# Reading a nanobody's interface with RcsB

The target is RcsB from Enterobacteriaceae, possibly a single domain: MNNMNVIIADDHPIVLFGIRKSLEQIEWVNVVGEFEDSTALINNLPKLDAHVLITDLSMPGDKYGDS

Starting nanobody (both chains are numbered sequentially): QVQLQESGGGLVQAGGSLTLSCAVSGLTLSRYLMGWFRQAPGKEREFVAAISRSGSNTYYTDSVKGRFTISRDNAKNTVFLQMNSLKPEDTAVYYCAAVRRIGDGGDSDPNEYDYWGQGTQVTVSS

Every structure and outcome here is a computed view of the interface, not a laboratory finding.

## 1. Y59→H and D104→W

Binder Y59, in CDR2, rests against target K47. D104, in CDR3, hydrogen-bonds to the backbone of target E36 and D37 and contacts A40. What follows from replacing both?

Prediction: The pair is heavily damaging, and the binder cannot be placed reliably. Tryptophan may crowd the site, but either replacement could be responsible.

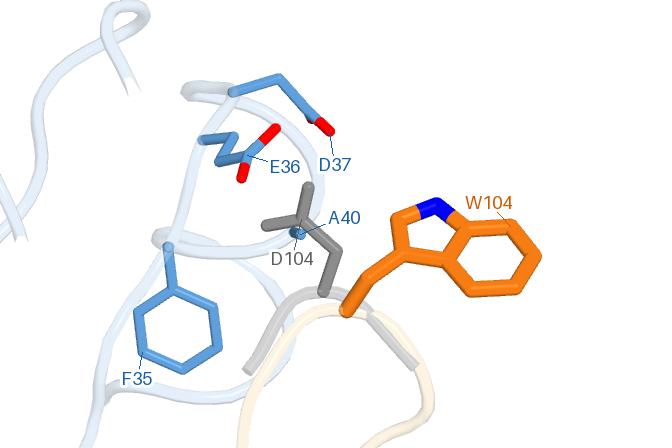
D104→W beside target E36, D37 and A40, with the old side chain gray, the new one orange and target residues blue. In every panel, a dashed line is a polar contact in that particular model; the discussion ignores those that don't recur across predictions.

## 2. D104→Y

Binder D104 bonds to the target backbone but lies near the like charge of target E36. How does neutral tyrosine compare?

Prediction: It ranks far worse, with no dependable pose. Aspartate's compact fit and hydrogen bonds probably outweigh any repulsion.

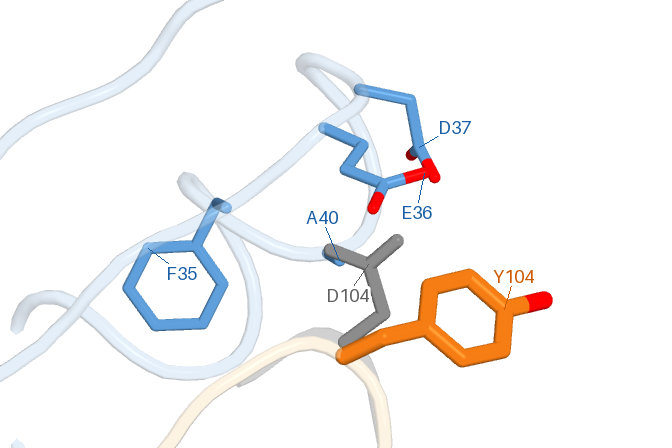
D104→Y near target E36, D37 and A40.

## 3. R53→Y

In CDR2, R53 leans on target V32 and bonds through its backbone to target D49. What does an aromatic ring do here?

Prediction: Predicted affinity rises sharply, making this the current lead. Y53 keeps those contacts, hydrogen-bonds to the V32 backbone and reaches target L48. A ring with a polar tip seems well suited to hydrophobic side chains beside exposed backbone.

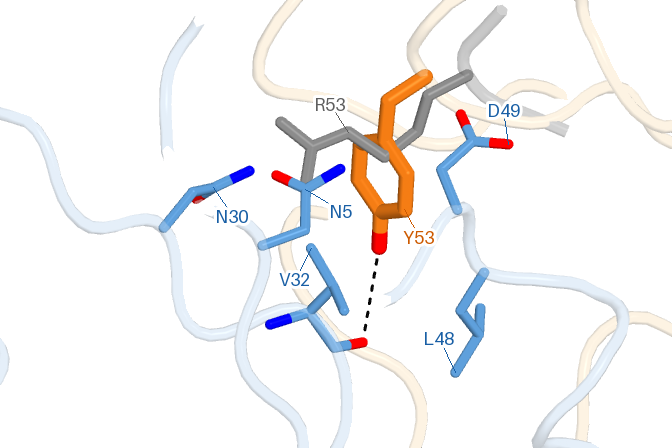
R53→Y among target V32, L48 and D49.

## 4. L33→Q and Y53→W

L33, in CDR1, grazes target K47 and L48, while Y53 engages target V32, L48 and D49. How do glutamine and a larger ring fare?

Prediction: The candidate ranks worse. W53 retains only the packing against V32, and Q33 just brushes L48. Losing tyrosine's hydrogen bonds is a plausible cause, though Q33 may contribute.

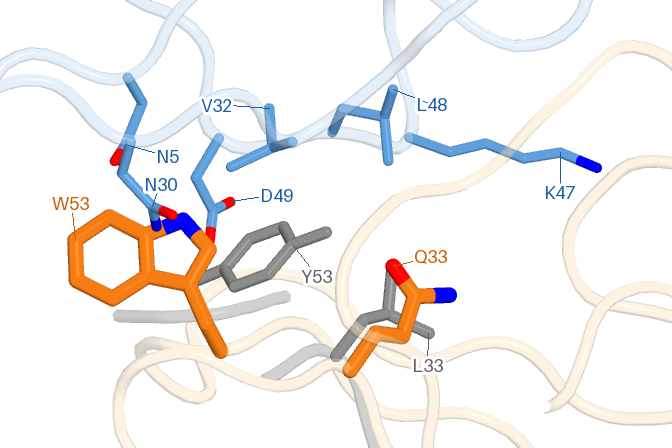
Y53→W and L33→Q with target V32, K47, L48 and D49.

## 5. R31→H and G106→S

In the current lead, R31 of CDR1 bonds to the backbone of target V29 and touches N30. G106 of CDR3 skims target N44. What happens when both change?

Prediction: The result is a large predicted loss. H31 bonds to target N3 and N30, and binder G105 gains a bond to N44, so the contacts do not explain it.

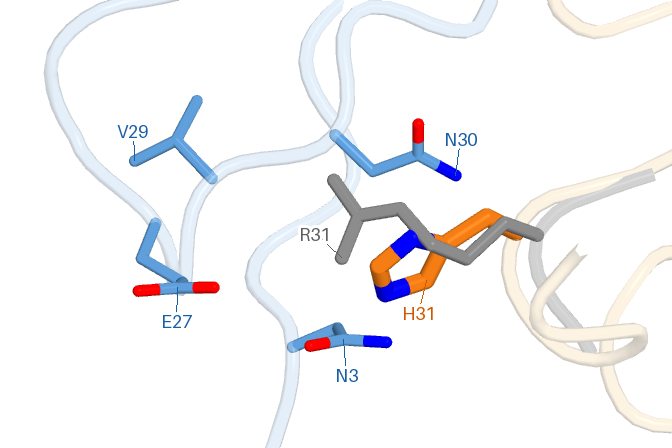
R31→H near target N3, V29 and N30.

## 6. L33→F and I102→L

L33 lightly touches target K47 and L48. I102, in CDR3, pairs backbone to backbone with target V32 and E34 and contacts F35 and L48. What comes of exchanging these hydrophobic residues?

Prediction: Together they are advantageous and enter the current lead. F33 sits against K47 and L48, while L102 keeps the backbone pairing and L48 but leaves F35. Fuller packing by F33 may explain the gain, though neither replacement is isolated.

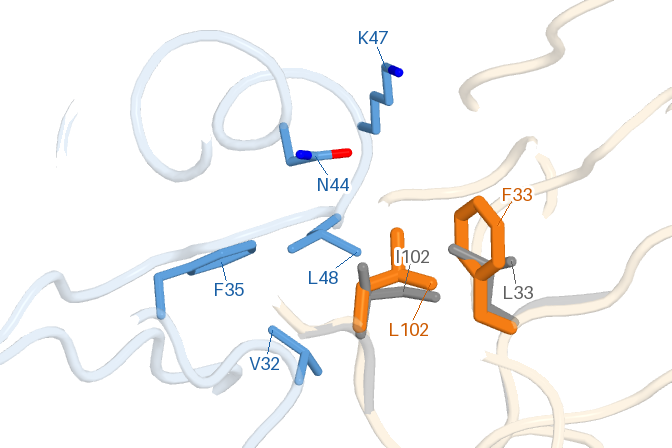
I102→L and L33→F with target V32, F35, K47 and L48.

## 7. D104→Y

D104 still bonds to the backbone of target E36 and D37. How does tyrosine fare with Y53, F33 and L102 present?

Prediction: Again it is severely damaging, and the pose is uncertain. Gains elsewhere apparently cannot replace aspartate's fit.

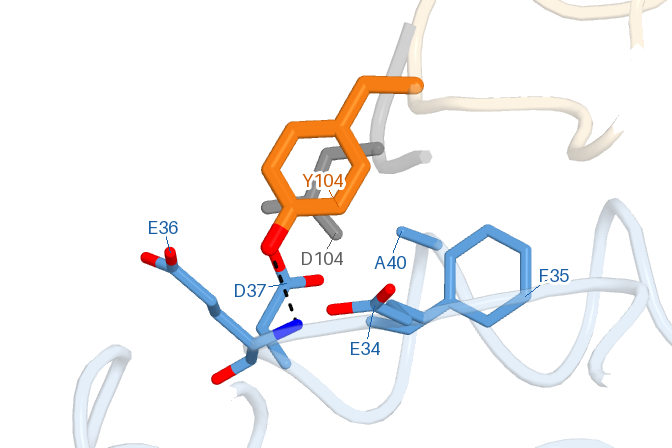
D104→Y alongside target F35, E36, D37 and A40.

## 8. S54→M and R101→L

S54, in CDR2, hydrogen-bonds to target D49. R101, in CDR3, forms a salt bridge with target E24, bonds to the V31 backbone and lies along R20, V31 and V32. Can nonpolar residues serve here?

Prediction: The candidate ranks far worse and has no trustworthy placement. Neither new side chain can supply the old polar interactions, so both may contribute.

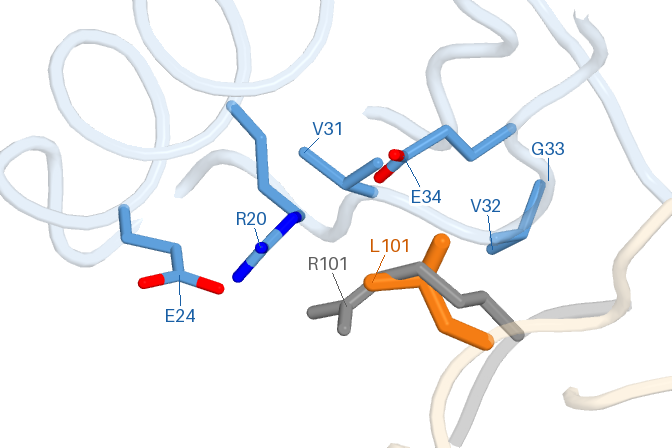
R101→L beside target R20, E24, V31 and V32.

## 9. Y59→Q and G103→S

Y59 now bonds to the backbone of target P46 as well as resting on K47. G103, in CDR3, grazes target E34, F35 and N44. What is the effect of glutamine and serine?

Prediction: Predicted affinity rises, and the current lead takes both. Q59 keeps K47 but loses the P46 bond, S103 remains peripheral, and binder N57 settles against K47. That adjustment might help, but the contacts offer no clear explanation.

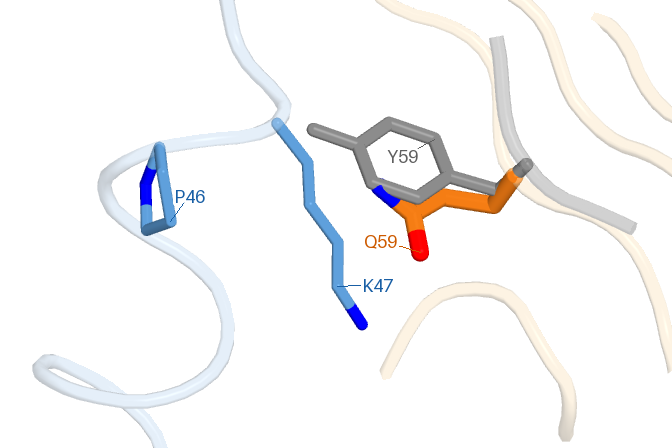
Y59→Q next to target P46 and K47.

## 10. R100→H and L102→K

R100, in CDR3, only skirts target N30, V31 and V32. L102 pairs with the target strand and touches L48. How do histidine and lysine compare?

Prediction: They bring a steep predicted loss. H100 bonds to N30 and K102 retains leucine's contacts, but binder R101 loses its bond to V31. A charge beside hydrophobic L48 may be costly, although H100 could share the blame.

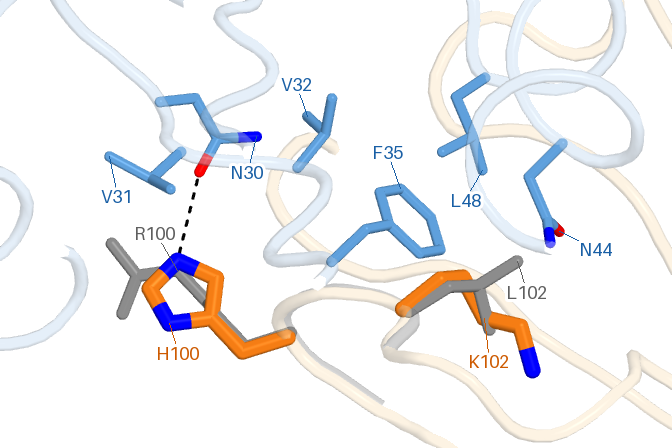
L102→K and R100→H with target N30, V31, V32 and L48.

## 11. L102→W

Binder L102 places its side chain against target L48. What does the largest aromatic residue do there?

Prediction: Predicted affinity falls sharply. W102 keeps the backbone pairing and reaches target F35, but binder F33 loses L48 and binder D104 loses its bond to E36. The bulk probably displaces its neighbors.

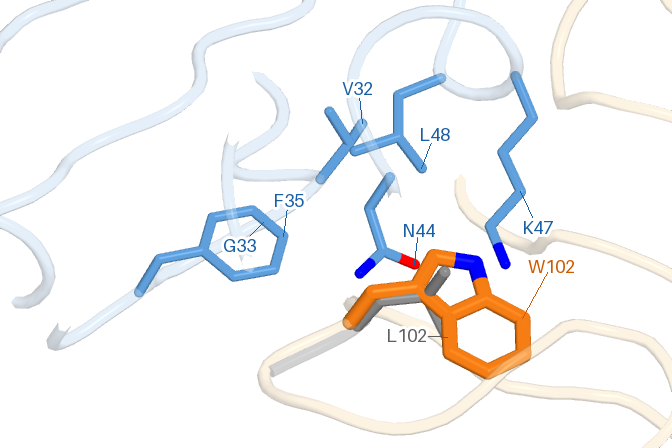
L102→W among target V32, F35 and L48.

## 12. N57→G and L102→F

N57, in CDR2, contacts target K47 and hydrogen-bonds to D49, while L102 meets target L48. What if one shrinks and the other grows?

Prediction: This ranks far worse. G57 gives up K47 and the D49 bond. F102 adds target F35, but binder D104 loses its bond to D37. Both a missing side chain and crowding may matter.

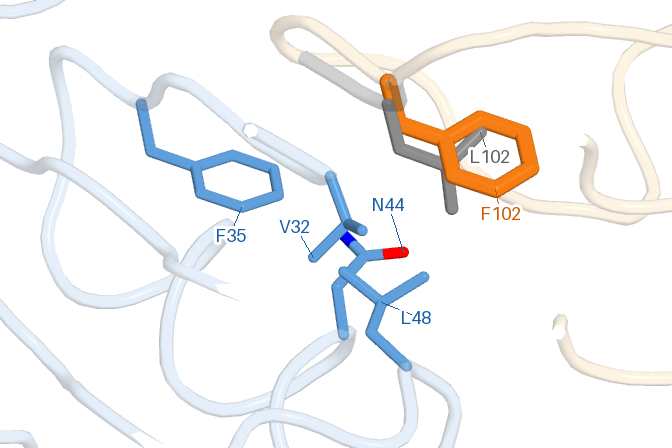
L102→F near target V32, F35 and L48.

## 13. S52→W and D104→S

S52, in CDR2, hydrogen-bonds to target D49, and D104 bonds to the backbone of target E36 and D37. How do tryptophan and serine perform?

Prediction: The pair is strongly damaging, leaving the pose unresolved. Tryptophan may not fit beside D49, and serine may not reproduce aspartate's bonds. Their effects cannot be separated.

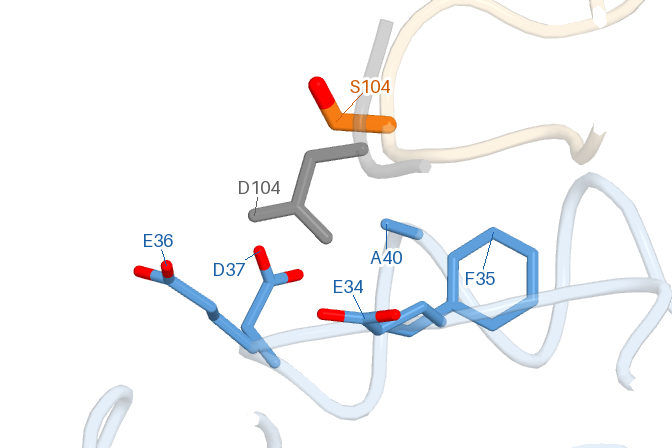
D104→S beside target E36, D37 and A40.

## 14. S56→E

S56, also in CDR2, hydrogen-bonds to target D49. What happens with an acid here?

Prediction: It is tolerated, ranking about the same, and the current lead stays. E56 trades the bond for a like charge near D49. Perhaps other CDR2 residues hold D49 well enough to compensate.

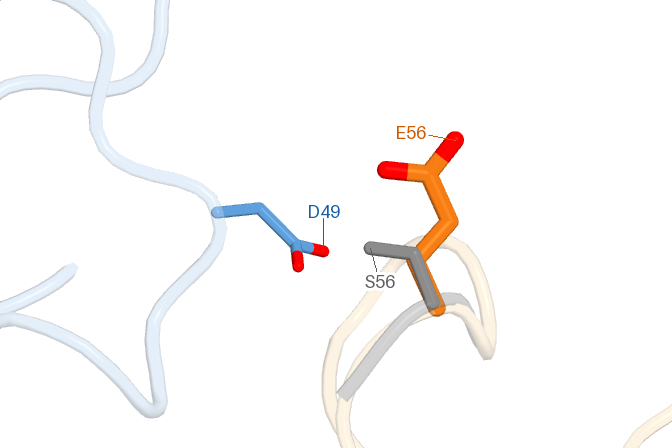
S56→E next to target D49.

## 15. D107→F

D107, in CDR3, lies against target K47 and forms a salt bridge with it. Can a ring do the same job?

Prediction: Phenylalanine causes a large predicted loss. It still touches K47 but cannot pair with its charge, suggesting that the salt bridge is what counts.

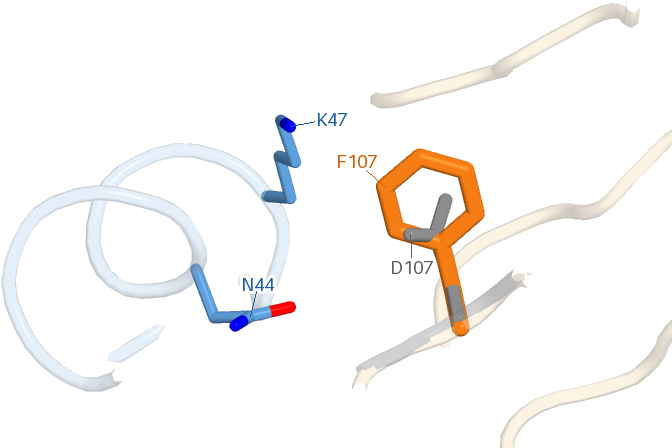
D107→F with target N44 and K47.

## 16. S52→F and R101→M

S52 bonds to target D49, while R101 bridges to target E24 and bonds to the V31 backbone. What do two hydrophobic replacements bring?

Prediction: Predicted affinity drops steeply. M101 keeps arginine's packing without its polar bonds. F52 meets target K47 and L48 instead of D49, and binder Y53 loses its hydrogen bonds and L48. Added hydrophobic contact seemingly cannot repay these losses.

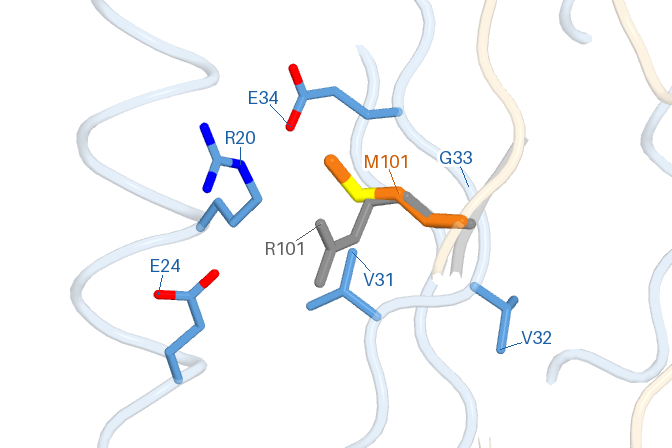
R101→M among target R20, E24, V31 and V32.

## 17. S52→D and R100→F

S52 bonds to target D49, and R100 makes glancing contact with target N30, V31 and V32. How do an acid and a ring fare?

Prediction: The candidate ranks far worse, with no reliable binding geometry. D52 could be repelled by D49 or fit poorly, but F100 may also be responsible.

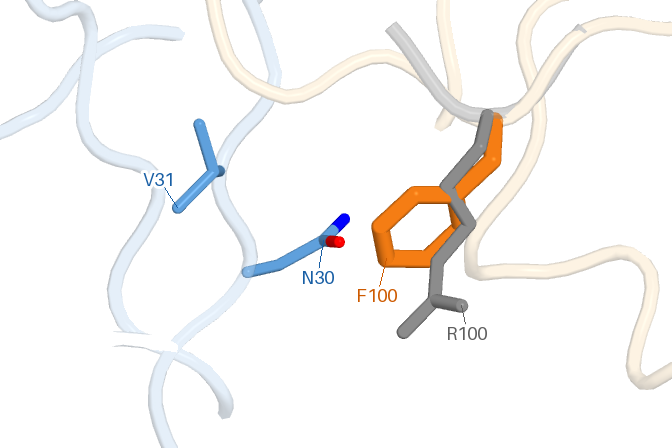
R100→F near target N30 and V31, laid onto the earlier design's pose.

## 18. S54→N and S103→M

S54 bonds to target D49, while S103 brushes target E34, F35 and N44. What follows from lengthening both?

Prediction: The predicted affinity is essentially unchanged, and neither replacement is kept. N54 preserves the backbone bond to D49 and M103 rests on E34. New packing may offset the lost serine bond.

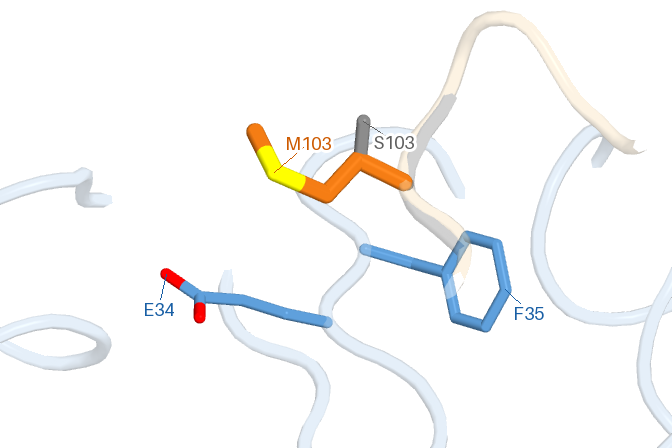
S103→M beside target E34 and F35.

## 19. L102→F

L102 pairs with the backbone of target V32 and E34 and contacts L48. What does phenylalanine do with N57 left in place?

Prediction: It ranks worse. F102 reaches target F35, but binder D104 loses its hold on E36, again suggesting crowding. The loss is smaller than in candidate 12, implying that N57→G carried its own cost.

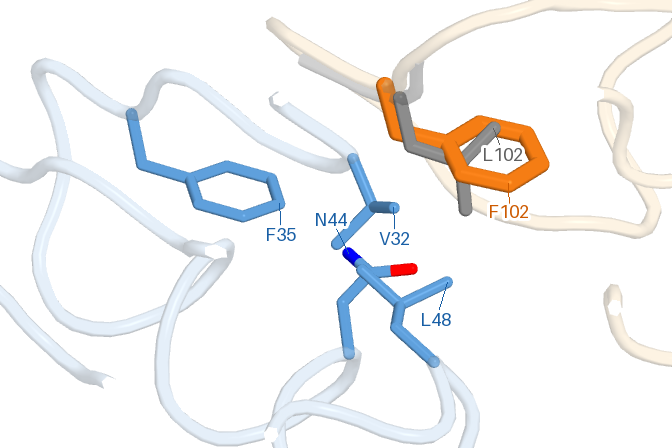
L102→F with target V32, F35, N44 and L48.

## What RcsB wants from a binder

Candidate 9 is the best overall, carrying L33→F, R53→Y, Y59→Q, I102→L and G103→S. It ranks far better than the start, and its interface is confidently predicted.

Final sequence: QVQLQESGGGLVQAGGSLTLSCAVSGLTLSRYFMGWFRQAPGKEREFVAAISYSGSNTQYTDSVKGRFTISRDNAKNTVFLQMNSLKPEDTAVYYCAAVRRLSDGGDSDPNEYDYWGQGTQVTVSS

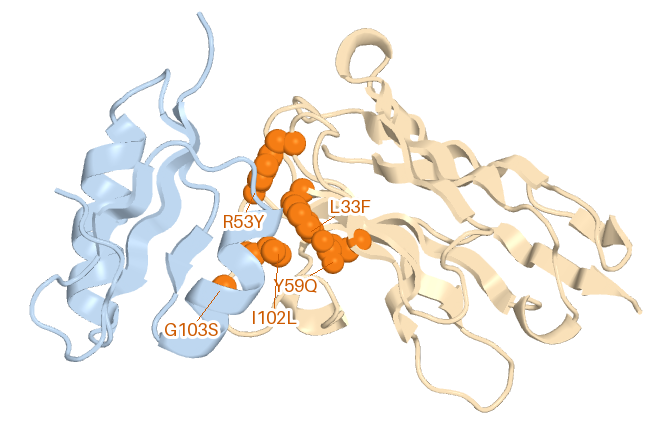
The final complex, with the target pale blue, the binder pale orange and side chains that differ from the start as orange spheres.

In CDR3, the predictions favor aspartate at 104 for the backbone of target E36 and D37, and aspartate at 107 for target K47. They favor a medium-sized aliphatic residue at 102, pairing with the target strand and touching L48. Arginine at 101, bridging to target E24, also looks important, though it is only replaced alongside other changes.

In CDR2, tyrosine at 53 gives the clearest predicted gain, covering target V32 and L48 while bonding to the backbone. Small polar residues at 52, 54 and 57 suit target D49. F33 against target L48 and Q59 against K47 each belong to a favorable pair. Position 56 tolerates glutamate, and 54 and 103 accept asparagine and methionine together.

The predictions argue against aromatic residues at 102, 104 and 107 and, less directly, against bulk or negative charge at 52. Extra contact tends not to pay when it costs a salt bridge or a neighbor's hydrogen bonds.